# Design review: a nanobody against a Neoheterodontei universal stress protein

The nanobody covers a largely helical surface, edged by loops and a strand, where a hydrophobic patch lies among lysine, arginine and glutamate side chains. This surface belongs to the Neoheterodontei protein annotated as "universal stress protein in QAH/OAS sulfhydrylase 3'region-like".

Target sequence: MATPEEKRIVVIATDGSDHSDYAFDYYLQHVRKENDSVCLVNVPESYDLTLASPATVDSIVKDLKKKLKIIEDKSAKKIQENKLHGKFRTGQGKPGEVICQLAKEEKADLIVIGTRGLGKIRRTFLGSVSDFVVHHADMPVLVCRQETKGKHDDKEKQQKEKQQKKA

Starting nanobody, numbered sequentially along the chain: QVQLVESGGGVVQPGRSLRLSCAASGFYFVMYTVGWYRQAPGKQRELVASIEFFDDKINYADSVKGRFTISRDNSKNTMYLQMNSLKPEDTAVYYCAKLSNSGRSGGYNYWGQGTQVTVSS

The predicted pose of the binder on its target:
Amino acid sequence: MATPEEKRIVVIATDGSDHSDYAFDYYLQHVRKENDSVCLVNVPESYDLTLASPATVDSIVKDLKKKLKIIEDKSAKKIQENKLHGKFRTGQGKPGEVICQLAKEEKADLIVIGTRGLGKIRRTFLGSVSDFVVHHADMPVLVCRQETKGKHDDKEKQQKEKQQKKA
Amino acid sequence: QVQLVESGGGVVQPGRSLRLSCAASGFYFVMYTVGWYRQAPGKQRELVASIEFFDDKINYADSVKGRFTISRDNSKNTMYLQMNSLKPEDTAVYYCAKLSNSGRSGGYNYWGQGTQVTVSS
Repeated sequence: MATPEEKRIVVIATDGSDHSDYAFDYYLQHVRKENDSVCLVNVPESYDLTLASPATVDSIVKDLKKKLKIIEDKSAKKIQENKLHGKFRTGQGKPGEVICQLAKEEKADLIVIGTRGLGKIRRTFLGSVSDFVVHHADMPVLVCRQETKGKHDDKEKQQKEKQQKKA
Repeated sequence: QVQLVESGGGVVQPGRSLRLSCAASGFYFVMYTVGWYRQAPGKQRELVASIEFFDDKINYADSVKGRFTISRDNSKNTMYLQMNSLKPEDTAVYYCAKLSNSGRSGGYNYWGQGTQVTVSS
């Protein structure tokens, strides 16, 4: 189907983890269109600092901004290296809500997000962030399931095979 | 437990200046995107100025650029709006805001009670 050569806007959630890197790579290999503009989004962790001293708060903020700068620089490098048109954004609040709100602000046509499979804690369940985004976003959401389940299974099988061979 | 208390409003003649202050308790301004909104009678609440959390980027509504200056004193946990060259159209209730997102509506925004600014001859 012939379509206008209009810019498609894609929001990609990133936190510098292997899961978010997988989602970005999946986007590049399987989803990307020539005229895409990407918005890489990171939402810093939320802290309850009501009892913290001003000095403690300043230290925490400095550390958070340092971590965010690293993610921003990494995101800019990914955009440049892959010859994408795009930017980095961050926001305050619950990650799923912020991702949905930023996607709405950017008028995104698609949200790309990974799942978080944290070993013993979350085997097959969608992460709370991706679950929220799927249920609340007002545009299509692509959830990229990393082969973590397969990698976890493969690692477990490899460990069991090594143990069995020694027996 | 989150409280925002605005002060510094009043009645002034066109061309004059006012400085608004907002004291926060229950959270620290430096941890959030924060800003000032205003609502004129019969109009929707609109963003006036904000300071982004991550890069401290400052945003202004077009109608106030060059006249208003937002600032923050983190040691006093206080935010300010310096309003110069006031015009009658700046007449509004001004609200200090803690923003859950990049200064946009939606999400878990928190406002104070507001302070009245009236610009009239």

At the outset, the binder's CDR1 loop rests on target Leu49, Val57 and Val61, CDR2 lies along the helix from Leu64 to Glu72, and CDR3 reaches target Arg89, Glu97 and Glu105. All structures and binding effects here are computed rather than measured, and may be mistaken. Each variant is built on the current lead and compared with it.

## p.Tyr28Phe + p.Asn101Gln

Given p.Tyr28Phe + p.Asn101Gln, the variant is expected to bind about as well as the starting design, which remains the lead. In CDR1, Phe28 still lies against target Leu49 and Val57 but lacks the hydroxyl that bonded to the Ala52 backbone. In CDR3, the longer glutamine reaches target Val98 and Gln101. The effects may cancel, or both may be small.

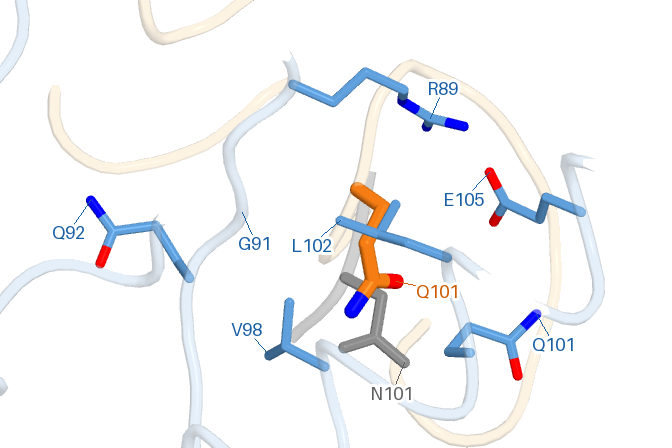
The p.Asn101Gln change, with the old side chain gray, the new one orange, and target residues including Val98 and Gln101 blue. Only one of the repeated predictions is pictured each time, with dashes for its possible hydrogen bonds; the text goes by what most predictions agree on, which may be fewer bonds.

## p.Ser102Lys + p.Gly106Asp

The predicted effect of p.Ser102Lys + p.Gly106Asp on binding is neutral, and neither change is kept. Binder Lys102 replaces a hydrogen bond to target Arg89 with packing, whose benefit may be offset by their like charges. CDR3 position 106 makes no lasting contact either way.

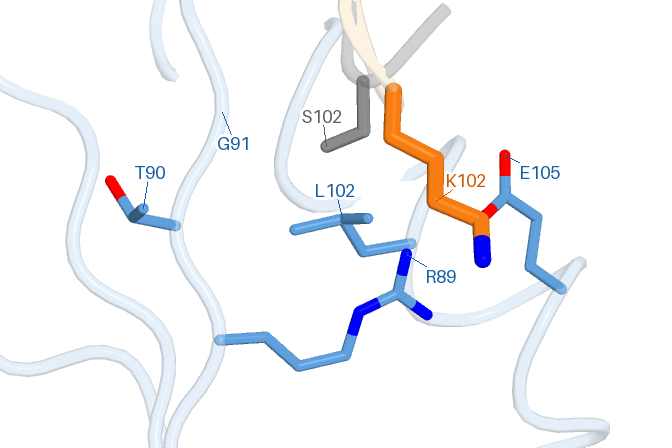
The p.Ser102Lys change beside target Arg89 and Thr90.

## p.Asn101Thr

With p.Asn101Thr, the binder's modelled hold tightens, and this variant becomes the current lead. Asparagine only grazes target Gln92 and Val98, whereas threonine settles against target Gln101 and Leu102 and hydrogen-bonds to Glu105. Its methyl and hydroxyl groups seem to suit this partly hydrophobic, partly polar site. In CDR1, Met31 gains target Val57 while Tyr28 loses target Leu49.

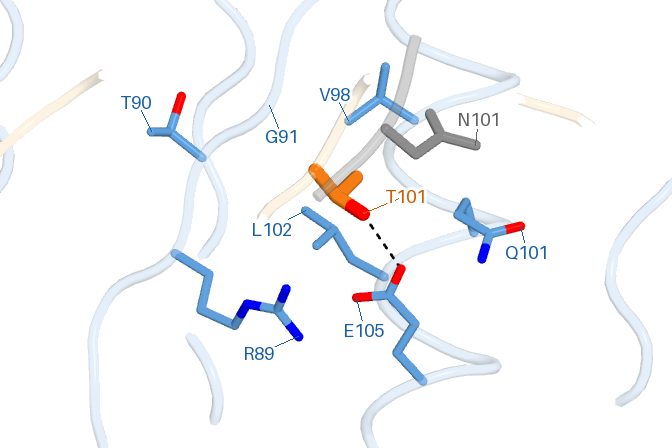
The p.Asn101Thr change with target Gln101, Leu102 and Glu105.

## p.Phe53Tyr

The p.Phe53Tyr variant is predicted to bind less tightly than the current lead and is dropped. In CDR2, Phe53 nestles among target Val61, Leu64, Lys65 and Gln92, with its backbone bonded to Lys65. Tyrosine gives this up and merely brushes target Leu68, while binder Met31 and Phe54 also lose contacts. The site probably accommodates the added hydroxyl poorly.

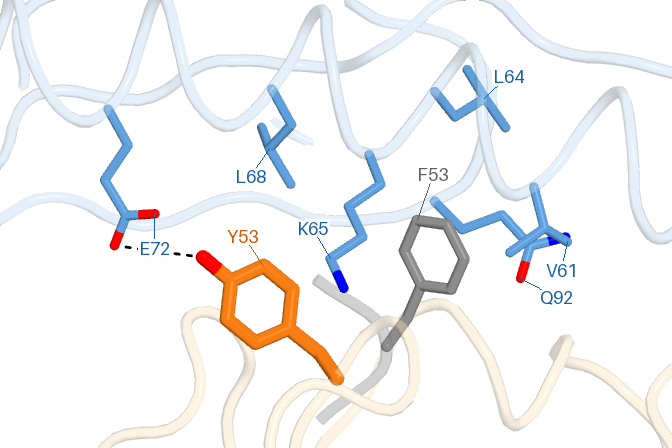
The p.Phe53Tyr change among target Leu64, Lys65 and Leu68.

## p.Tyr28Phe + p.Val30Asp + p.Ser102Tyr + p.Tyr108Pro

For p.Tyr28Phe + p.Val30Asp + p.Ser102Tyr + p.Tyr108Pro, computed affinity declines sharply, so the lead stands. Beforehand, binder Val30 touches target Val61, and binder Tyr108 lies on target Glu97 and Gln101. The variant cannot be placed reliably on the target, so no new contacts explain the loss. A charge beside the hydrophobic patch or a proline constraining CDR3 could contribute.

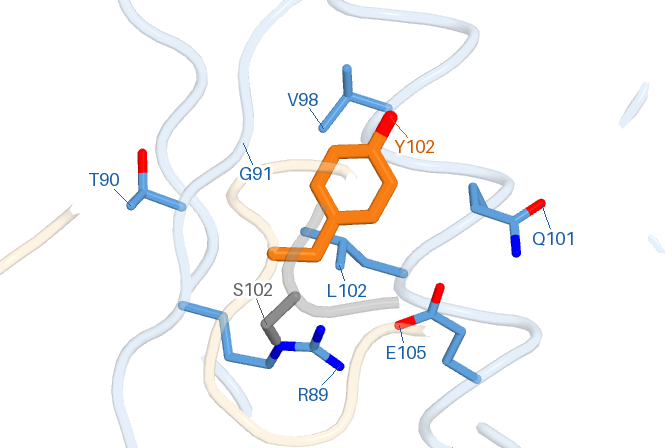
The p.Ser102Tyr change with target Arg89 and Thr90.

## p.Thr33Asn + p.Phe54Leu + p.Ser100Leu + p.Ser102Asp

Given p.Thr33Asn + p.Phe54Leu + p.Ser100Leu + p.Ser102Asp, the variant is expected to surpass the current lead, and all four changes carry forward. Binder Asp102 turns a hydrogen bond with target Arg89 into a salt bridge and bonds to the target's Thr90 backbone through both its side chain and its backbone.

In CDR2, Leu54 keeps target Leu68 and Lys69 and adds Lys65, but leaves Glu72, Phe88 and Thr90. Binder Leu100 preserves a backbone bond to target Gln92, and Asn33 in CDR1 makes only glancing contact. The new charge pair is a plausible source of the gain, though no change is isolated.

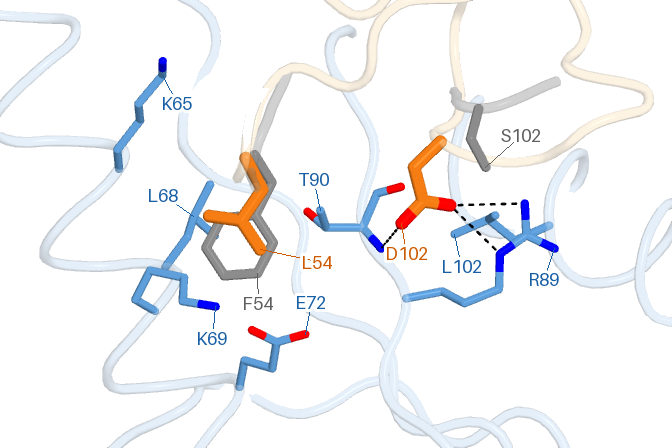
The p.Phe54Leu + p.Ser102Asp changes with target Leu68, Lys69, Arg89 and Thr90.

## p.Leu100Tyr

The binding prediction for p.Leu100Tyr is strongly unfavorable, and leucine stays. Tyrosine retains the backbone bond to target Gln92, lies against Glu97 and Val98, and hydrogen-bonds to Glu97. Elsewhere, bonds from binder Met31 to target Gln92 and from binder Asp102 to target Thr90 break. The bulky ring may win its own contacts by displacing its neighbors.

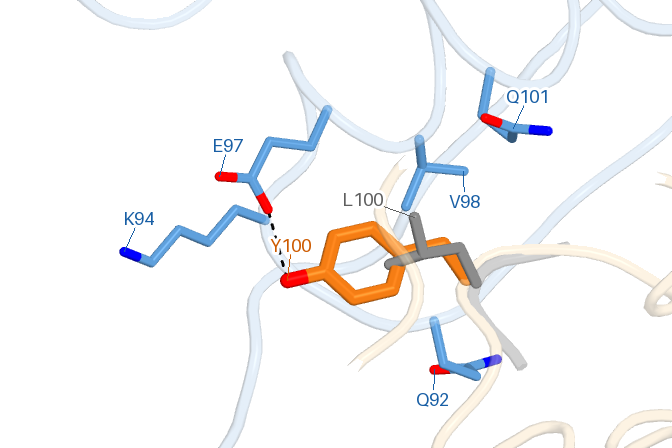
The p.Leu100Tyr change near target Gln92, Glu97 and Val98.

## p.Thr101Asn

With p.Thr101Asn, the predicted hold loosens greatly, and the reversion is discarded. Asparagine still bonds to target Glu105 and touches Leu102, but no longer fits closely against target Gln101 and Glu105. Binder Phe53 loses target Val61, and the binder's Asp102 side chain loses its bond to target Thr90. A hydrogen bond from position 101 appears insufficient without threonine's fit.

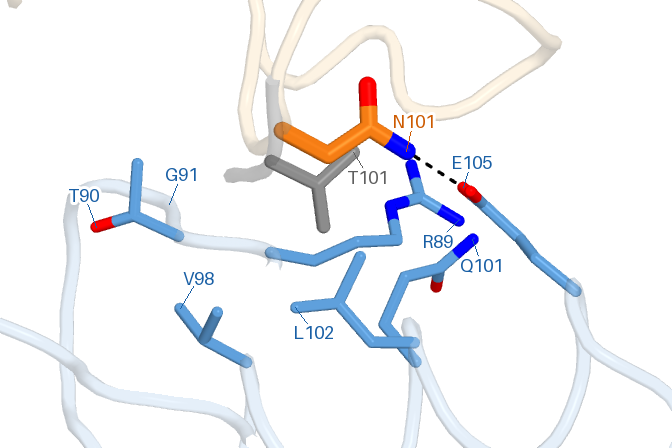
The p.Thr101Asn change beside target Gln101, Leu102 and Glu105.

## p.Gly26Thr + p.Leu100Met + p.Thr101Tyr + p.Asp102Trp

The p.Gly26Thr + p.Leu100Met + p.Thr101Tyr + p.Asp102Trp variant is modelled as binding far less tightly than the current lead and is set aside. Both CDR3 aromatics find packing, but the hydrogen bond to target Glu105 and the salt bridge to Arg89 disappear. Binder Met100 adds target Val98, while Thr26 in CDR1 has no stable partner. Bulk seems a poor substitute for the polar pairings, although the changes cannot be separated.

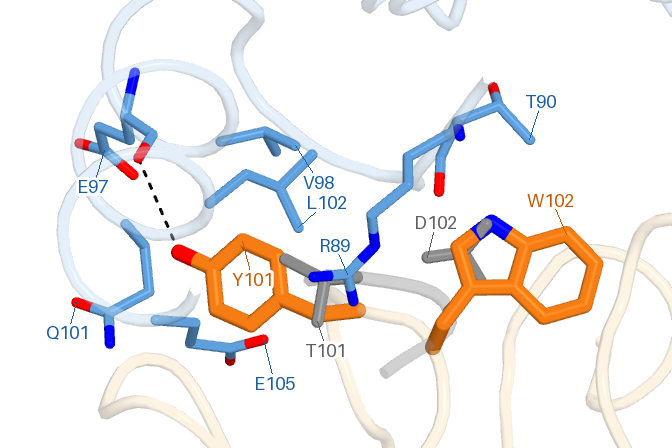
The p.Thr101Tyr + p.Asp102Trp changes with target Arg89, Thr90 and Glu105.

## p.Gly26Ser + p.Tyr28Leu + p.Met31Tyr + p.Thr101Arg

For p.Gly26Ser + p.Tyr28Leu + p.Met31Tyr + p.Thr101Arg, predicted affinity falls steeply, leaving the lead in place. In the lead, the binder's flexible Met31 spans target Leu49, Val57, Ile60 and Val61, sharing that patch with binder Tyr28. Replacing both along with binder Thr101 may disturb CDR1 and CDR3 at once, but the variant's position on the target is too uncertain to tell.

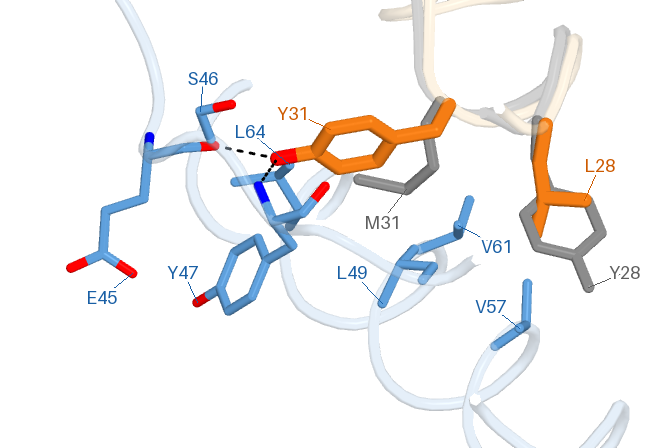
The p.Tyr28Leu + p.Met31Tyr changes with target Leu49, Val57 and Val61.

## p.Asp102Leu + p.Gly106Ala

Given p.Asp102Leu + p.Gly106Ala, the variant is expected to fall short of the current lead and is not retained. Leucine only skims target Arg89, forfeiting the salt bridge and the bonds to Thr90, and binder Ala106 has no steady partner. New CDR3 contacts with target Glu97 and Gln101 do not compensate. The missing carboxylate is the likelier cause.

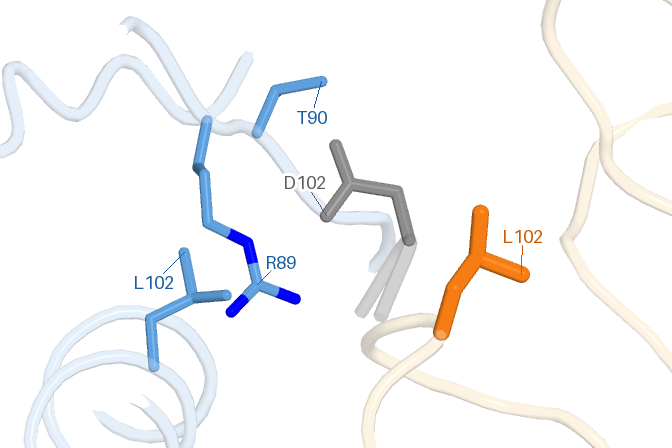
The p.Asp102Leu change beside target Arg89 and Thr90.

## p.Tyr28Phe + p.Phe53Leu + p.Leu54Val + p.Gly106Ala

The computed effect of p.Tyr28Phe + p.Phe53Leu + p.Leu54Val + p.Gly106Ala is unfavorable, and the lead is unchanged. Binder Leu53 misses target Val61 and Gln92, and binder Val54 retains only target Leu68. In CDR1, Phe28 again lacks the bond to target Ala52. The smaller CDR2 side chains probably cover too little of the helix.

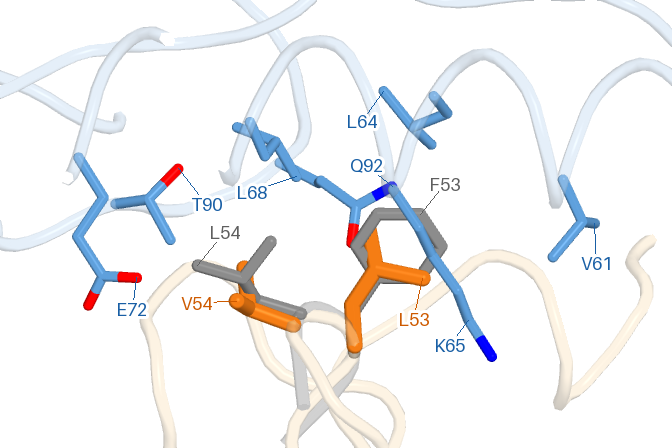
The p.Phe53Leu + p.Leu54Val changes along target Val61, Leu64, Lys65 and Leu68.

## p.Tyr28Asn + p.Tyr32Arg + p.Leu100Ile + p.Ser105Asp

With p.Tyr28Asn + p.Tyr32Arg + p.Leu100Ile + p.Ser105Asp, the modelled hold loosens, and none is adopted. The binder's small, polar Asn28 hardly reaches target Leu49 and Val57, and binder Asp105 brings an acid near target Glu105. Either could outweigh the new bond from binder Arg32 to the target's Gln92 backbone and the packing of binder Ile100 against target Val98 and Gln101.

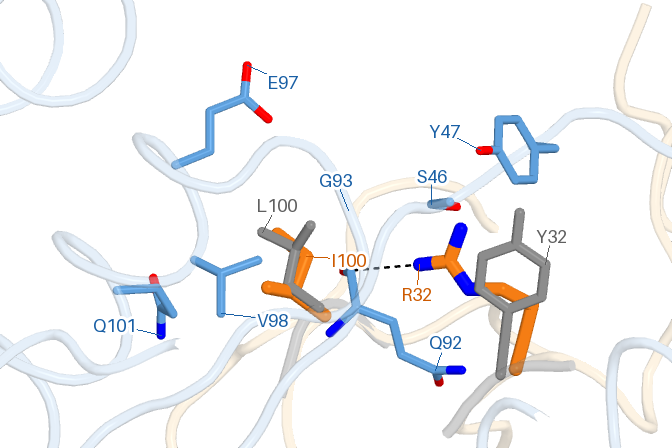
The p.Tyr32Arg + p.Leu100Ile changes with target Gln92, Val98 and Gln101.

## p.Val30Ser + p.Gly107Glu

The p.Val30Ser + p.Gly107Glu variant is predicted to bind more tightly and becomes the current lead. In CDR3, Glu107 exchanges glycine's backbone bond to target Glu105 for a salt bridge with Lys104, and binder Ser105 gains a bond to target Gln101. Binder Ser30 touches target Val61 more lightly than valine does, while binder Asp102 loses its bonds to target Thr90 and nears Glu105. The added salt bridge may outweigh these costs, but neither change is tested alone.

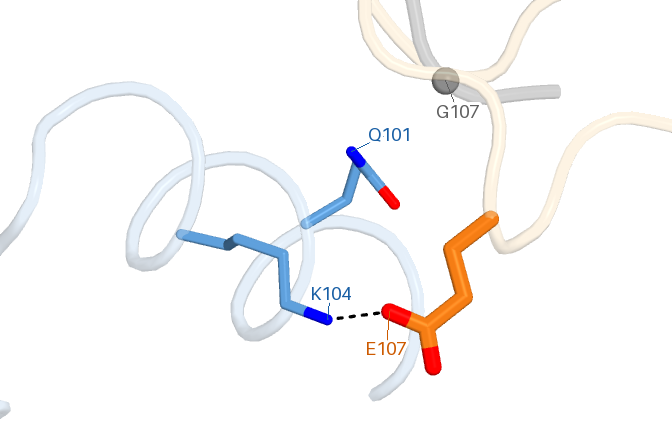
The p.Gly107Glu change near target Gln101 and Lys104, with the old binder laid onto the new pose.

## p.Phe29Leu + p.Arg104Pro + p.Gly106Pro + p.Tyr108Gly

For p.Phe29Leu + p.Arg104Pro + p.Gly106Pro + p.Tyr108Gly, computed affinity improves, and the set joins the lead. None of the new residues steadily contacts the target, and binder Tyr108's packing against target Glu97 and Gln101 is gone.

Elsewhere, binder Met31, Asn33 and Leu100 gain contacts with target Leu64, Gln92 and Gln101, respectively, while binder Tyr28, Phe53 and Leu54 lose target Ala52, Val61 and Lys65. The contacts do not clearly explain the gain; the prolines may favor a CDR3 shape suited to binding.

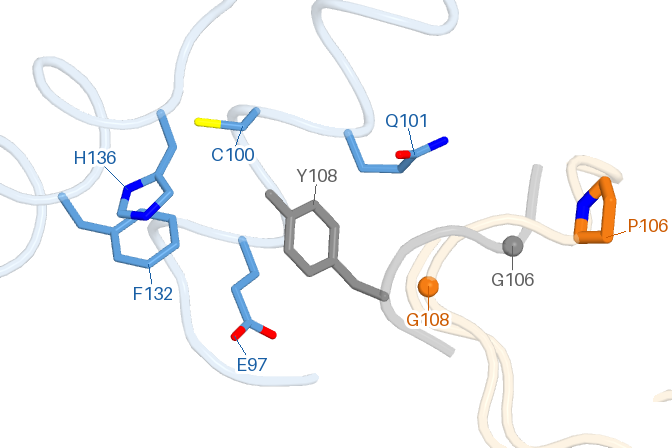
The p.Gly106Pro + p.Tyr108Gly changes with target Glu97 and Gln101.

## p.Thr101Leu

Given p.Thr101Leu, the variant is expected to bind more weakly than the current lead, so threonine stays. Leucine preserves packing with target Gln101, Leu102 and Glu105, but its side chain cannot hydrogen-bond. Binder Ser105 and Glu107 also lose their polar links to target Gln101 and Lys104. Together with the asparagine reversion, this suggests the site rewards fit and hydrogen bonding in combination.

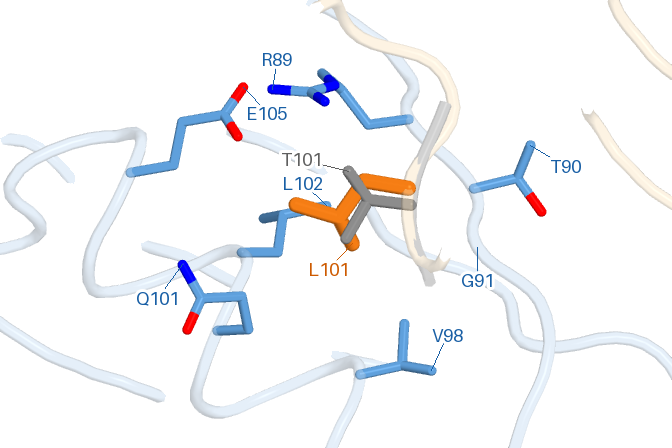
The p.Thr101Leu change among target Gln101, Leu102 and Glu105.

## p.Phe53Met + p.Leu100Phe + p.Asp102Asn + p.Ser105Tyr

The prediction for p.Phe53Met + p.Leu100Phe + p.Asp102Asn + p.Ser105Tyr is unfavorable, and the lead holds. Binder Met53 keeps only target Lys65, binder Asn102 reduces the salt bridge with target Arg89 to a hydrogen bond, and binder Tyr105 loses serine's bond to target Gln101. These losses plausibly outweigh the added contact between binder Phe100 and target Glu97.

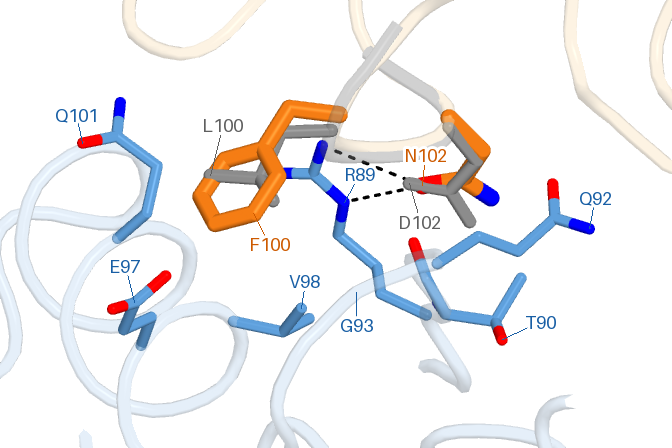
The p.Leu100Phe + p.Asp102Asn changes with target Arg89, Thr90, Gln92 and Glu97.

## The resulting design and what the predictions favor

The best design carries p.Phe29Leu + p.Val30Ser + p.Thr33Asn + p.Phe54Leu + p.Ser100Leu + p.Asn101Thr + p.Ser102Asp + p.Arg104Pro + p.Gly106Pro + p.Gly107Glu + p.Tyr108Gly. It is predicted to bind far better than the starting nanobody, with a confidently modelled interface.

Final sequence: QVQLVESGGGVVQPGRSLRLSCAASGFYLSMYNVGWYRQAPGKQRELVASIEFLDDKINYADSVKGRFTISRDNSKNTMYLQMNSLKPEDTAVYYCAKLLTDGPSPEGNYWGQGTQVTVSS

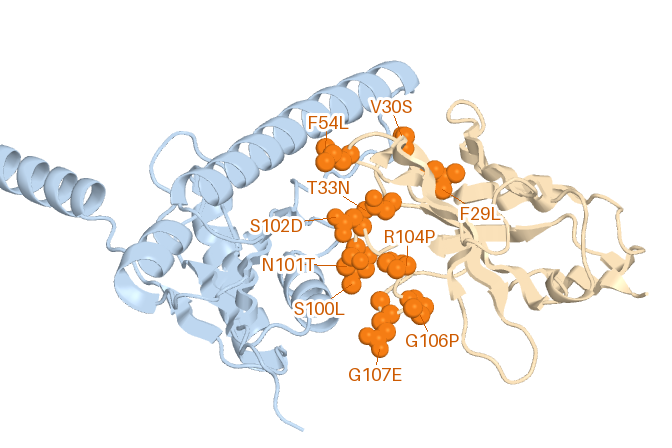
The whole final complex, with the target pale blue, the binder pale orange, and side chains that differ from the start as orange spheres.

On the hydrophobic side, the predictions favor broad nonpolar coverage. Binder Tyr28 and Met31 cover target Leu49, Val57, Val61 and Leu64, while binder Phe53 and Leu54 follow the helix to target Lys69. Binder Asp56 pairs with target Lys65. At the center, target Gln92 bonds to the backbones of binder Met31, Asn33 and Leu100.

In CDR3, they favor compact polar residues and well-placed acids. Binder Thr101 has the clearest support, combining close packing with a hydrogen bond to target Glu105. Binder Asp102 pairs with target Arg89 and again bonds to Thr90 in the final model, and binder Glu107 pairs with target Lys104. Support for these acids, and for the CDR3 prolines, comes only from combined changes.

The predictions disfavor tyrosine at binder positions 53 and 100, and asparagine or leucine at 101. Less directly, they argue against shrinking CDR2 to Leu53 and Val54 or removing the charge of binder Asp102. Extra local contact is no assurance of better predicted binding when hydrogen bonds elsewhere are lost.